# A nanobody against an archaeal DUF1947 protein

Our target was a DUF1947 domain-containing protein from Archaea: MICLSNGVVRVLKLKRRHFLKRSEVKKLSEEAHQFLGVVIPSEDIEVAFTQDDDEVYFHHGQPLLIRRGGKLFPSLKSLLAGSLTLPKVVVDMGAVPHVTNGADVMLPGIRAVDGAVKAGSLVVVVDEKHGKPLAVGESLLDTEAIKSGGKGKAIKNLHWIGDDYWLLGKAE

The starting nanobody, numbered sequentially along its chain, was: QLQLVESGGGLVQAGGSLRLSCTASGSTLAMGWFRQGPGKEREFVAVINYFGDRTYYVDSVKGRFTISRDNAKNTLYLQMNSLKSEDTAVYYCAAISLDYGLEEYWGKGTRVTVSS

Folding the sequences together gives this model.
Amino acid sequence: MICLSNGVVRVLKLKRRHFLKRSEVKKLSEEAHQFLGVVIPSEDIEVAFTQDDDEVYFHHGQPLLIRRGGKLFPSLKSLLAGSLTLPKVVVDMGAVPHVTNGADVMLPGIRAVDGAVKAGSLVVVVDEKHGKPLAVGESLLDTEAIKSGGKGKAIKNLHWIGDDYWLLGKAE
Amino acid sequence: QLQLVESGGGLVQAGGSLRLSCTASGSTLAMGWFRQGPGKEREFVAVINYFGDRTYYVDSVKGRFTISRDNAKNTLYLQMNSLKSEDTAVYYCAAISLDYGLEEYWGKGTRVTVSS
């Protein structure tokens, strides 16, 4: 089945897929808790590698976490399912086509920031009309700087609806 | 919710051309065309992103069909050239809504019959 999210469908190739050992799950869990503030399952975690040696962690066949360039972040599928959470950044509807095409979030497009955010923190970008998760990003600014407004880039887009990692959750 | 209305279907002889249109009742992200031939499952035909700069086609229509869109009119097009009997199908418009929760919506279809 072809996904319509922003048009072009790509299937990310995965290699070397295996279940993590108990010690590896413990290490991943400690990292996820320390840097993301999330609790992950204690067993049945698979890892798969991309051509560029980025990592995708699966739990029961669904993407849970992604590591790109050493940075660990939740998958959008795990955020939509409610199994993991992040602070929210709300964008106007005019930003939605750009964010879902991989664009970074600019300050003028931000309508609200939910929770306390620091520079370097991960956030989930949601639309203002429905609160639907659009992307996972890294904030370049803290909450106060975002609320002060202005021009410029605020959130670096890491993972969005319809990208290669989003498509990995389509088993069958 | 989002309504998609296809038009432009009809009877055309092989080698001929036909242009399909689909008008959306609201703003959309990706849009595409699918078709279902007699006794067949629905199949992908073409898709276009919001900006119109990325398109993708099933191999059997490449070079013959062109997908395009006009966001100011909320309208999707499919220009079909060099039609073959195998192109006979009901053609469906599909879109991801911008205004209605980013959900996928489908039209009721328009029939294209290619006579030999």
């Amino acid at each position: 089945m072809i996904c319509l999210s922003n048009g072009v469908v790509r299937v990310l190739k995965l290699k070397r897929r295996h279940f993590l050992k108990r010690s590896e799950v413990k290490k991943l869990s400690e990292e996820a808790h320390q840097f993301l503030g999330v609790v992950i399952p204690s067993e049945d975690i698979e890892v798969a590698f991309t051509q560029d040696d980025d990592e995708v962690y699966f739990h029961h066949g669904q993407p849970l976490l992604i590591r790109r360039g050493g940075k660990l972040f939740p998958s959008l599928k795990s955020l939509l399912a409610g199994s993991l959470t992040l602070p929210k950044v709300v964008v106007d509807m005019g930003a939605v086509p750009h964010v879902t095409n991989g664009a970074d979030v600019m300050l003028p497009g931000i309508r609200a920031v939910d929770g306390a955010v620091k520079a370097g923190s991960l956030v989930v970008v949601v639309d203002e009309k429905h609160g639907k998760p659009l992307a996972v990003g890294e904030s370049l600014l803290d909450t106060e700087a975002i609320k002060s407004g202005g021009k410029g880039k605020a959130i670096k887009n890491l993972h969005w609806i319809g990208d290669d990692y989003w498509l990995l959750g389509k088993a069958e | 919710q989002l309504q998609l209305v296809e038009s432009g279907g009809g009877l055309v002889q092989a080698g001929g051309s036909l242009r399909l249109s689909c008008t959306a009742s609201g703003s959309t992200l990706a849009m595409g065309w699918f078709r279902q031939g007699p006794g067949k499952e629905r199949e992908f035909v073409a898709v276009i992103n919001y900006f119109g700069d990325r398109t993708y086609y099933v191999d059997s229509v490449k070079g013959r069909f062109t997908i395009s869109r006009d966001n100011a009119k909320n309208t999707l097009y499919l220009q079909m050239n060099s039609l073959k009997s195998e192109d006979t199908a009901v053609y469906y418009c599909a879109a991801i809504s911008l205004d209605y929760g980013l959900e996928e919506y489908w039209g009721k279809g328009t029939r294209v019959t290619v006579s030999s």

All structures and effects on binding were predicted by computer, and none was measured.

## The target's helix around Pro97 and the nearby Leu134

The first step combined L29M and F51L, and it ranked worse than the starting design, our initial reference. Binder Leu29 had rested against target Val96 and Pro97, while binder Phe51 had covered Pro97, His98 and Asn101 on the same target helix. The variant could not be placed reliably. Losing the broad aromatic face may have hurt, but the two mutations were not separated.

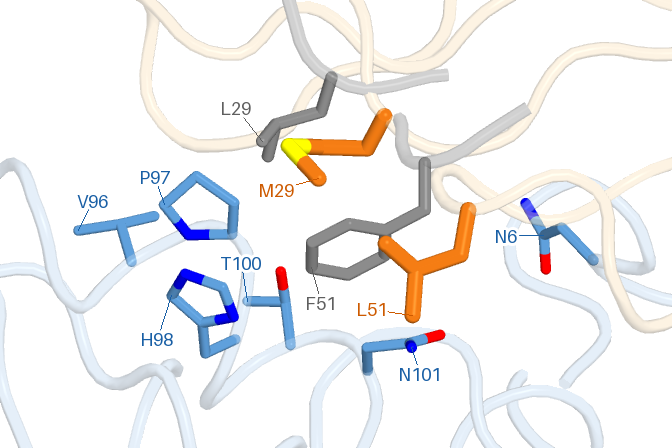
L29M and F51L near target Val96, Pro97, His98 and Asn101, with old side chains in gray, new ones in orange and target residues in blue. Throughout, dashed lines are the polar contacts of just the one model drawn; the description keeps to bonds found in a majority of the models.

Next came L29M, A30W and L102W, which left the ranking about where it was. Binder Met29 kept target Pro97 but let go of Val96, and binder position 30 moved from target Leu4 and Asn6 to Gly162. Binder Trp102 spread beyond target Lys132 and Leu134 to Val96, Thr100 and Ile161. However, the nanobody shifted, giving up backbone hydrogen bonds and a salt bridge to Lys132. Perhaps the extra packing merely paid for those losses.

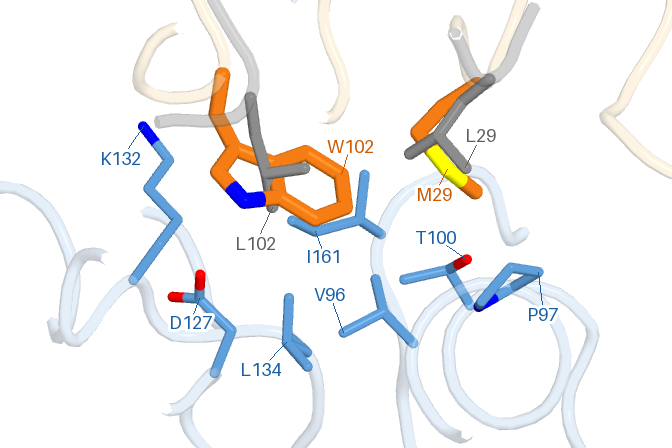
L102W and L29M with target Val96, Pro97, Thr100, Lys132, Leu134 and Ile161.

With A30Q and L102F, the design ranked level with the reference. Binder Gln30 met target Ile2 in place of Leu4 and Asn6. Binder Phe102 added target Val96 and Asp127 to the leucine's contacts but lacked its backbone hydrogen bond to Lys132. Neither design with an aromatic ring here was carried forward.

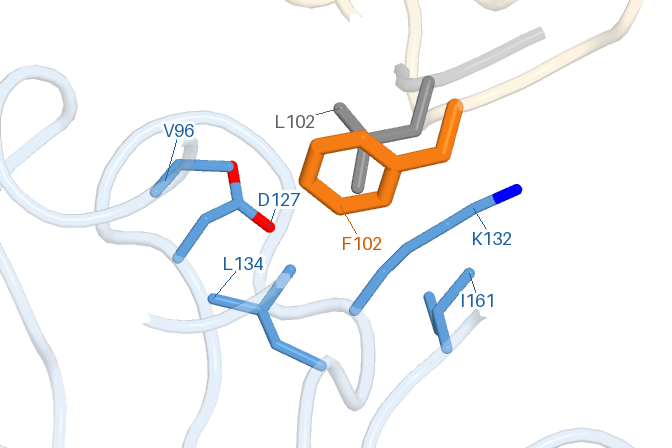
L102F with target Val96, Asp127, Lys132 and Leu134.

The combination of L29T, G32W and L98I ranked worse. Both binder leucines had lain against target Val96 and Pro97, and binder Gly32 had only grazed target Leu4. No dependable arrangement emerged for the variant. Threonine and isoleucine branch close to the backbone and may have fitted the helix less well, or the tryptophan may have lacked room.

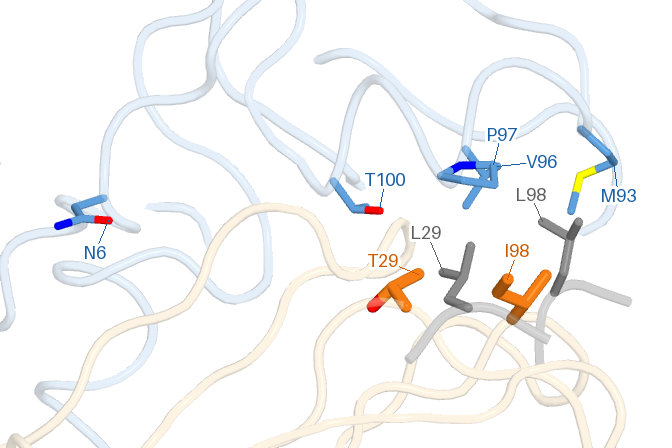
L98I and L29T with target Met93, Val96, Pro97 and Thr100.

Pairing G32V with L98D also ranked worse, and left the nanobody's position uncertain. Binder Val32 added bulk where glycine had been near target Leu4, and binder Asp98 put a charge where leucine had met target Val96 and Pro97. Burying a carboxylate against nonpolar groups is usually costly, though either mutation could have been responsible.

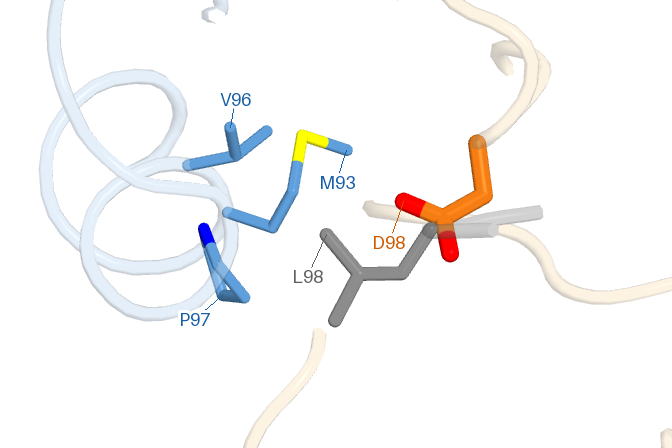
L98D with target Met93, Val96 and Pro97.

## The target's loop around His130

The following step introduced Y100N and G101A. It ranked far better and became the reference. Binder position 100 only brushed target His130, before and after. Binder Gly101 had made backbone hydrogen bonds to target His130 and Lys132; the alanine kept the latter and laid its methyl group against His130.

As the nanobody resettled, its Asp99 gained a backbone hydrogen bond to target Lys129, while its Phe44 and Tyr56 reached target Val8 and Met1, respectively. Alanine may have steadied the binder loop, but removing the tyrosine could also have mattered.

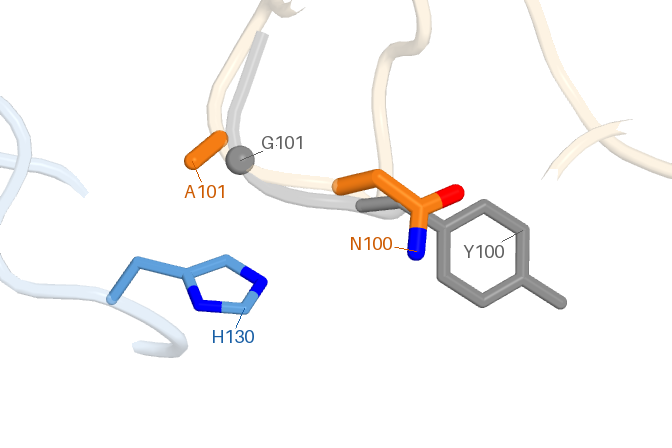
G101A and Y100N beside target His130.

## The target's amino-terminal segment

When T55N and Y56T were made on this reference, the result ranked worse. Binder Tyr56 had leaned on target Met1 and Val8, whereas the threonine offered a hydrogen bond to the backbone of target Gly7. Binder position 55 lost its faint contact with Met1, and a shift cost other contacts with target Ser5, Val8 and Met93. The small polar group apparently could not make up for the lost packing.

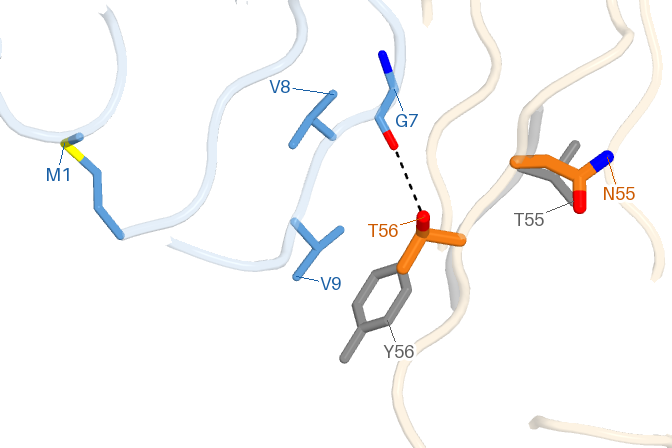
Y56T and T55N with target Met1, Gly7, Val8 and Val9.

On its own, D53N ranked worse. Neither side chain held a lasting contact with the target, so direct interactions did not explain this. Elsewhere, binder Ala94 picked up target Leu4, while binder Phe44 and Leu98 parted from target Val8 and Met93, suggesting an indirect effect.

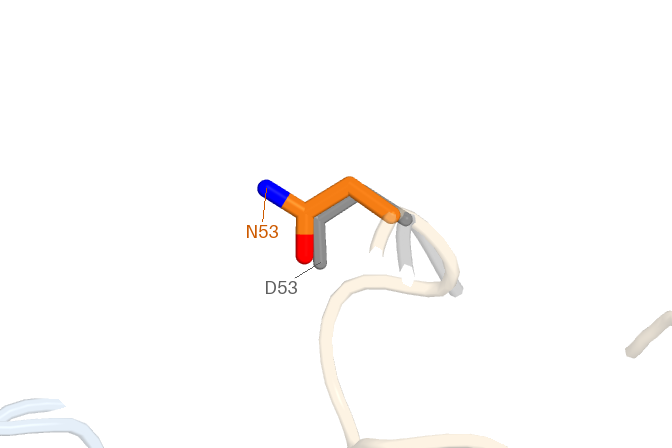
D53N, with no target residue near enough to be drawn.

A far worse ranking followed L29V and E104L. Binder Leu29 had sat against target Pro97, and binder Glu104 had lain along target Leu4 and Ser5, hydrogen bonding to the serine's backbone. Leucine's side chain cannot make that bond, and valine has a shorter reach than leucine. Without a trustworthy structure of the variant, both explanations stayed open.

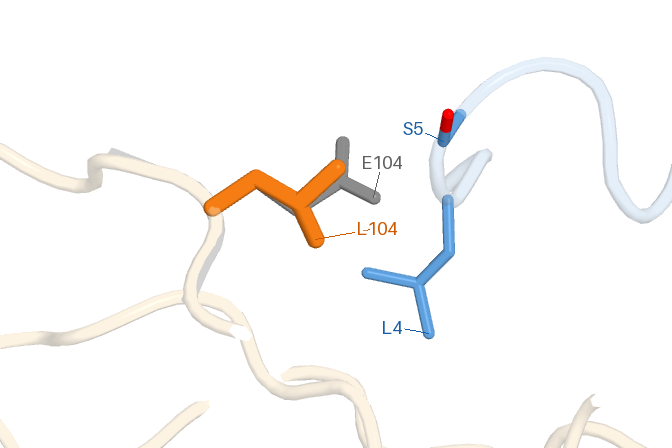
E104L near target Leu4 and Ser5, with the variant laid onto the earlier design's pose.

## Around target Lys132, Ile161 and Trp166

Then came L102G, which ranked better and gave us a new reference. Binder Leu102 had nestled against target Lys132 and Leu134, whereas the glycine only skimmed target Ile161 and Trp166. So why would removing a side chain help? The nanobody moved, bringing its Leu29 onto target Thr100, its Asp99 into a salt bridge with target Lys129, and its Asn100 into a hydrogen bond with Lys132. Some contacts went, including binder Ala101 against target His130, but glycine's small size or flexibility plausibly allowed a better overall fit.

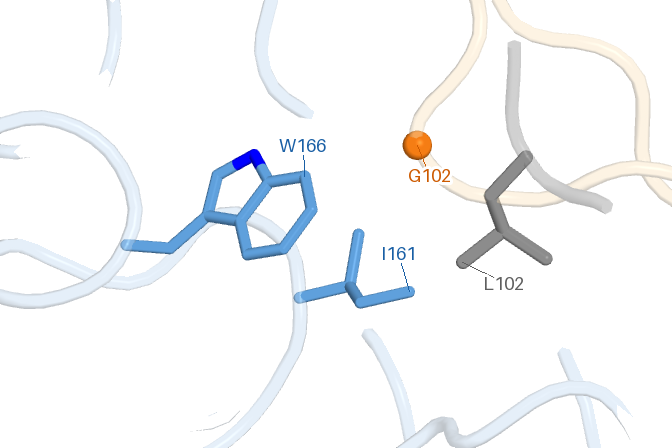
L102G near target Ile161 and Trp166, with the old binder laid onto the new pose.

Adding A30L and N100D made no real difference to the ranking, and the reference stood. Binder position 30 traded target Asn6 for Gly162, and binder Asp100 turned the hydrogen bond with target Lys132 into a salt bridge. The repositioned nanobody gained packing at target Trp166 and Leu167 but lost some at Leu4 and Pro97, along with a backbone bond to Lys132. Gains and losses seem to have cancelled.

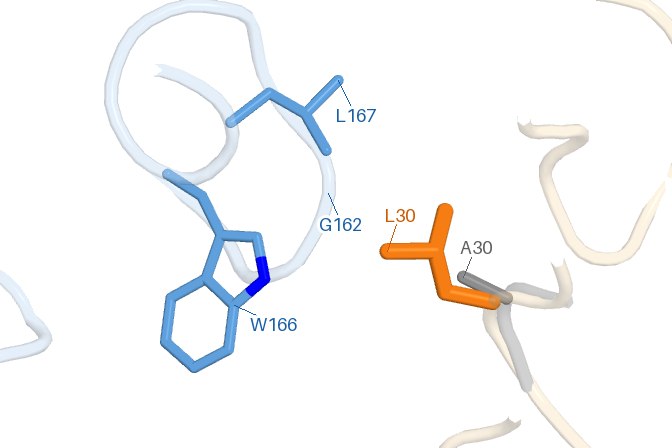
A30L near target Gly162, Trp166 and Leu167, with the old binder laid onto the new pose.

## The surface from target Asn101 to Leu134

The single mutation R54L ranked worse. Binder Arg54 had made only glancing contact with target Val8 and Asn101, and the leucine found no consistent partner. Such small changes did not account for the result, although losing the positive charge may have contributed.

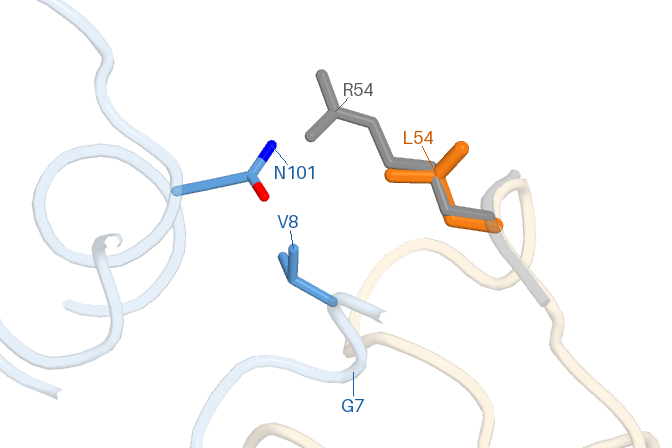
R54L with target Gly7, Val8 and Asn101.

Together, V47I and A101I ranked far worse. Binder Val47 had been at the fringe of target Leu4, Ser5 and Val9, and binder Ala101 had held a backbone hydrogen bond to target Lys132. The prediction gave no convincing complex. A larger, branched residue may have disturbed the loop at 101, but we could not exclude an effect at 47.

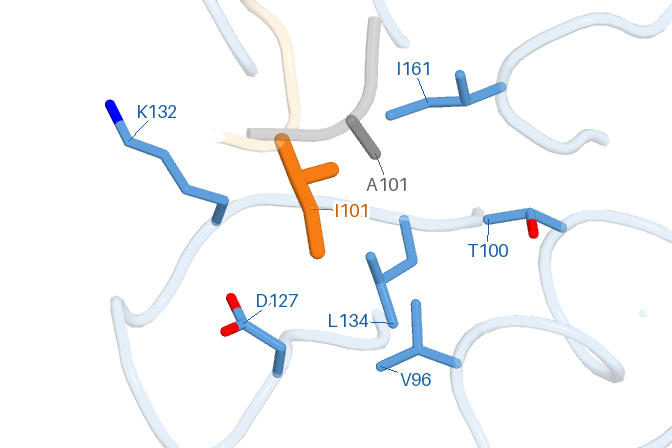
A101I with target Val96, Thr100, Asp127, Lys132 and Leu134.

With L29N alone, the design ranked far worse. Binder Leu29 had covered target Val96, Pro97 and Thr100, and with asparagine there the nanobody had no reliable placement. The two side chains are similar in size, so this step pointed to a need for nonpolar character against the helix. That also fitted the earlier tolerance of methionine in one combination.

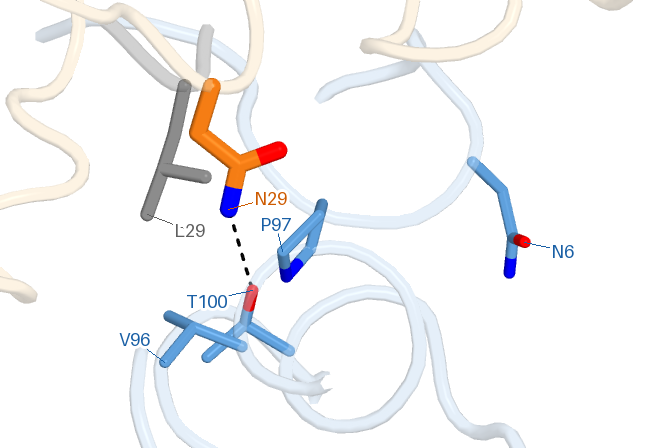
L29N with target Val96, Pro97 and Thr100.

The next step brought A30L, S97D and A101P; it ranked better, and all three passed into the reference. Binder Pro101 gave up alanine's backbone bond and fitted its ring against target Asp127, Lys132 and Leu134. Binder Leu30 exchanged target Asn6 for Gly162, while binder Asp97, like the serine, had no persistent partner.

In the altered orientation, binder Val47 and Tyr56 reached target Leu167, and binder Thr55 bonded to the backbone of target Gly7, at the cost of some packing against target Leu4, Pro97 and Thr100. Proline may have supplied both shape and rigidity. Since A30L had already appeared in a neutral step, that reading is tempting, but no variant isolated it.

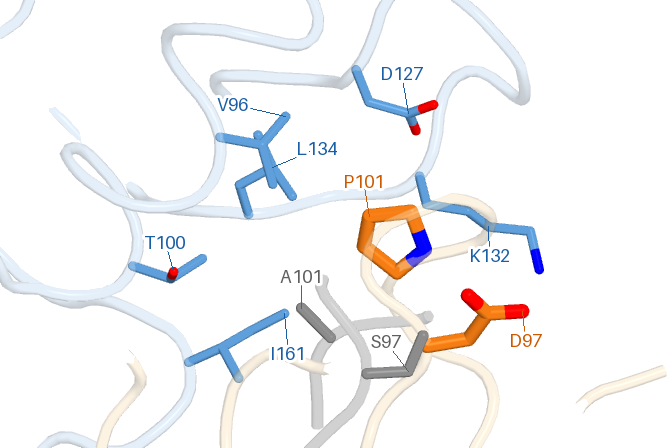
A101P and S97D with target Val96, Thr100, Asp127, Lys132 and Leu134.

## The target's lysines and the polar edges

The trio Y50M, D99Q and E103Y ranked far worse. Binder Met50 still met target Pro97, as the tyrosine had. But the salt bridges from binder Asp99 to target Lys129 and from binder Glu103 to target Lys132 both became neutral hydrogen bonds. The nanobody also shifted, losing contacts at target Gly7 and Val9. Lost charge pairing was a likely cause, though the mutations were only tested together.

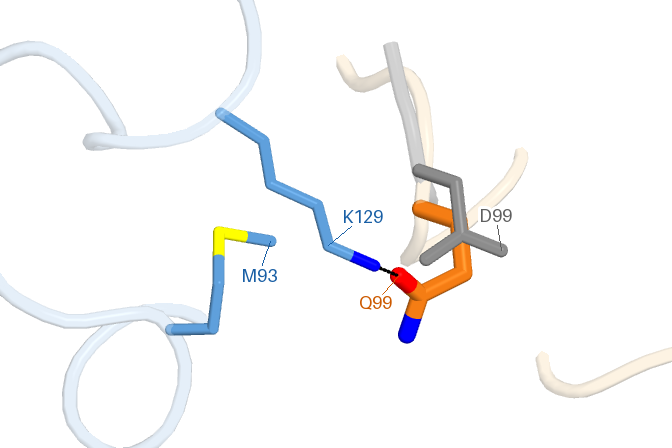
D99Q with target Met93 and Lys129.

For D53N, T55M and N100Y, the ranking came out worse. Binder Thr55 had hydrogen bonded to the backbone of target Gly7 and paired main chain to main chain with target Val9; methionine did neither. Binder position 53 lost its marginal contacts, and binder Tyr100 lay against target His130 as the asparagine had. The missing threonine bonds offered one explanation, but remember that D53N had also ranked worse by itself.

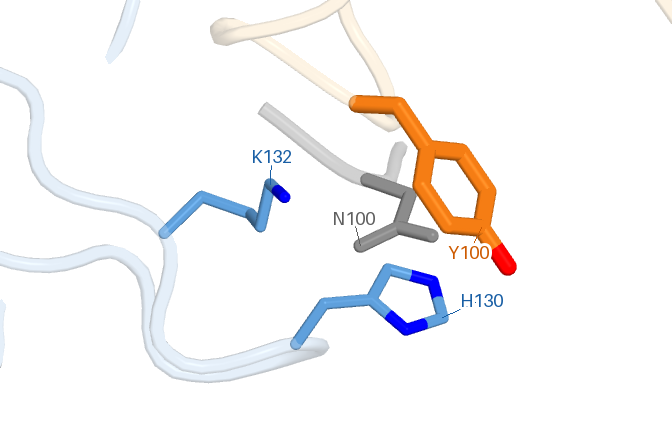
N100Y with target His130 and Lys132.

Combining L98D with E104R ranked far worse. Binder Glu104 had by now formed a salt bridge with target Lys170, whereas the arginine sat near the like charge of target Lys77. Binder Asp98 stayed loosely beside nonpolar target Met93 and Val96, and the shifted nanobody lost its bond to target Gly7. Either new charge could have been poorly matched to its surroundings.

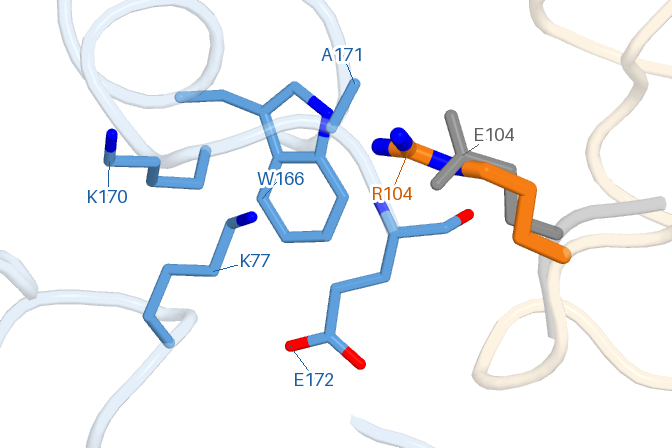
E104R with target Lys77, Trp166 and Lys170.

## The whole interface

The best design overall carried A30L, S97D, Y100N, G101P and L102G relative to the start. It ranked far better than the starting nanobody, and its interface was predicted with moderate confidence.

Its sequence was: QLQLVESGGGLVQAGGSLRLSCTASGSTLLMGWFRQGPGKEREFVAVINYFGDRTYYVDSVKGRFTISRDNAKNTLYLQMNSLKSEDTAVYYCAAIDLDNPGEEYWGKGTRVTVSS

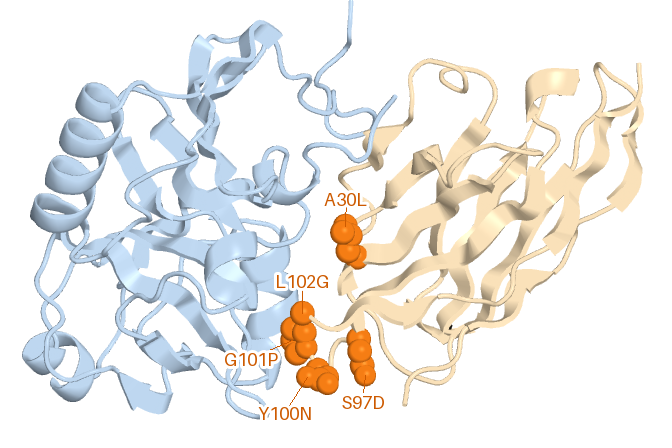
The final complex, with the target in pale blue, the binder in pale orange and side chains that differ from the start as orange spheres.

So what did this target want from a binder? On the target helix around Pro97, the predictions favored nonpolar and aromatic cover from binder Leu29, Tyr50 and Phe51, with the clearest evidence for Leu29. Binder Val47, Tyr56 and Ile96 formed another hydrophobic patch against target Trp166 and Leu167, and binder Thr55 held the backbone of the target's amino-terminal segment.

Around those patches, the predictions favored complementary charges: binder Asp99, Glu103 and Glu104 faced target Lys129, Lys132 and Lys170, while binder Asp59 met target Lys13 and binder Arg54 met target Asp164. Within the binder's long loop they favored compact residues, with Asn100 against target His130, Pro101 against target Asp127, Lys132 and Leu134, and glycine at 102.

The predictions argued against asparagine at binder position 29 and against the neutral replacements tried at 53 and 54. With less certainty, because those mutations came in groups, they also disfavored aspartate at binder position 98, isoleucine at 101, and replacing binder Phe51, Thr55, Tyr56 or the acids at 99, 103 and 104. Extra contact alone was not enough: designs with large rings at 102 touched more of the target there without ranking better.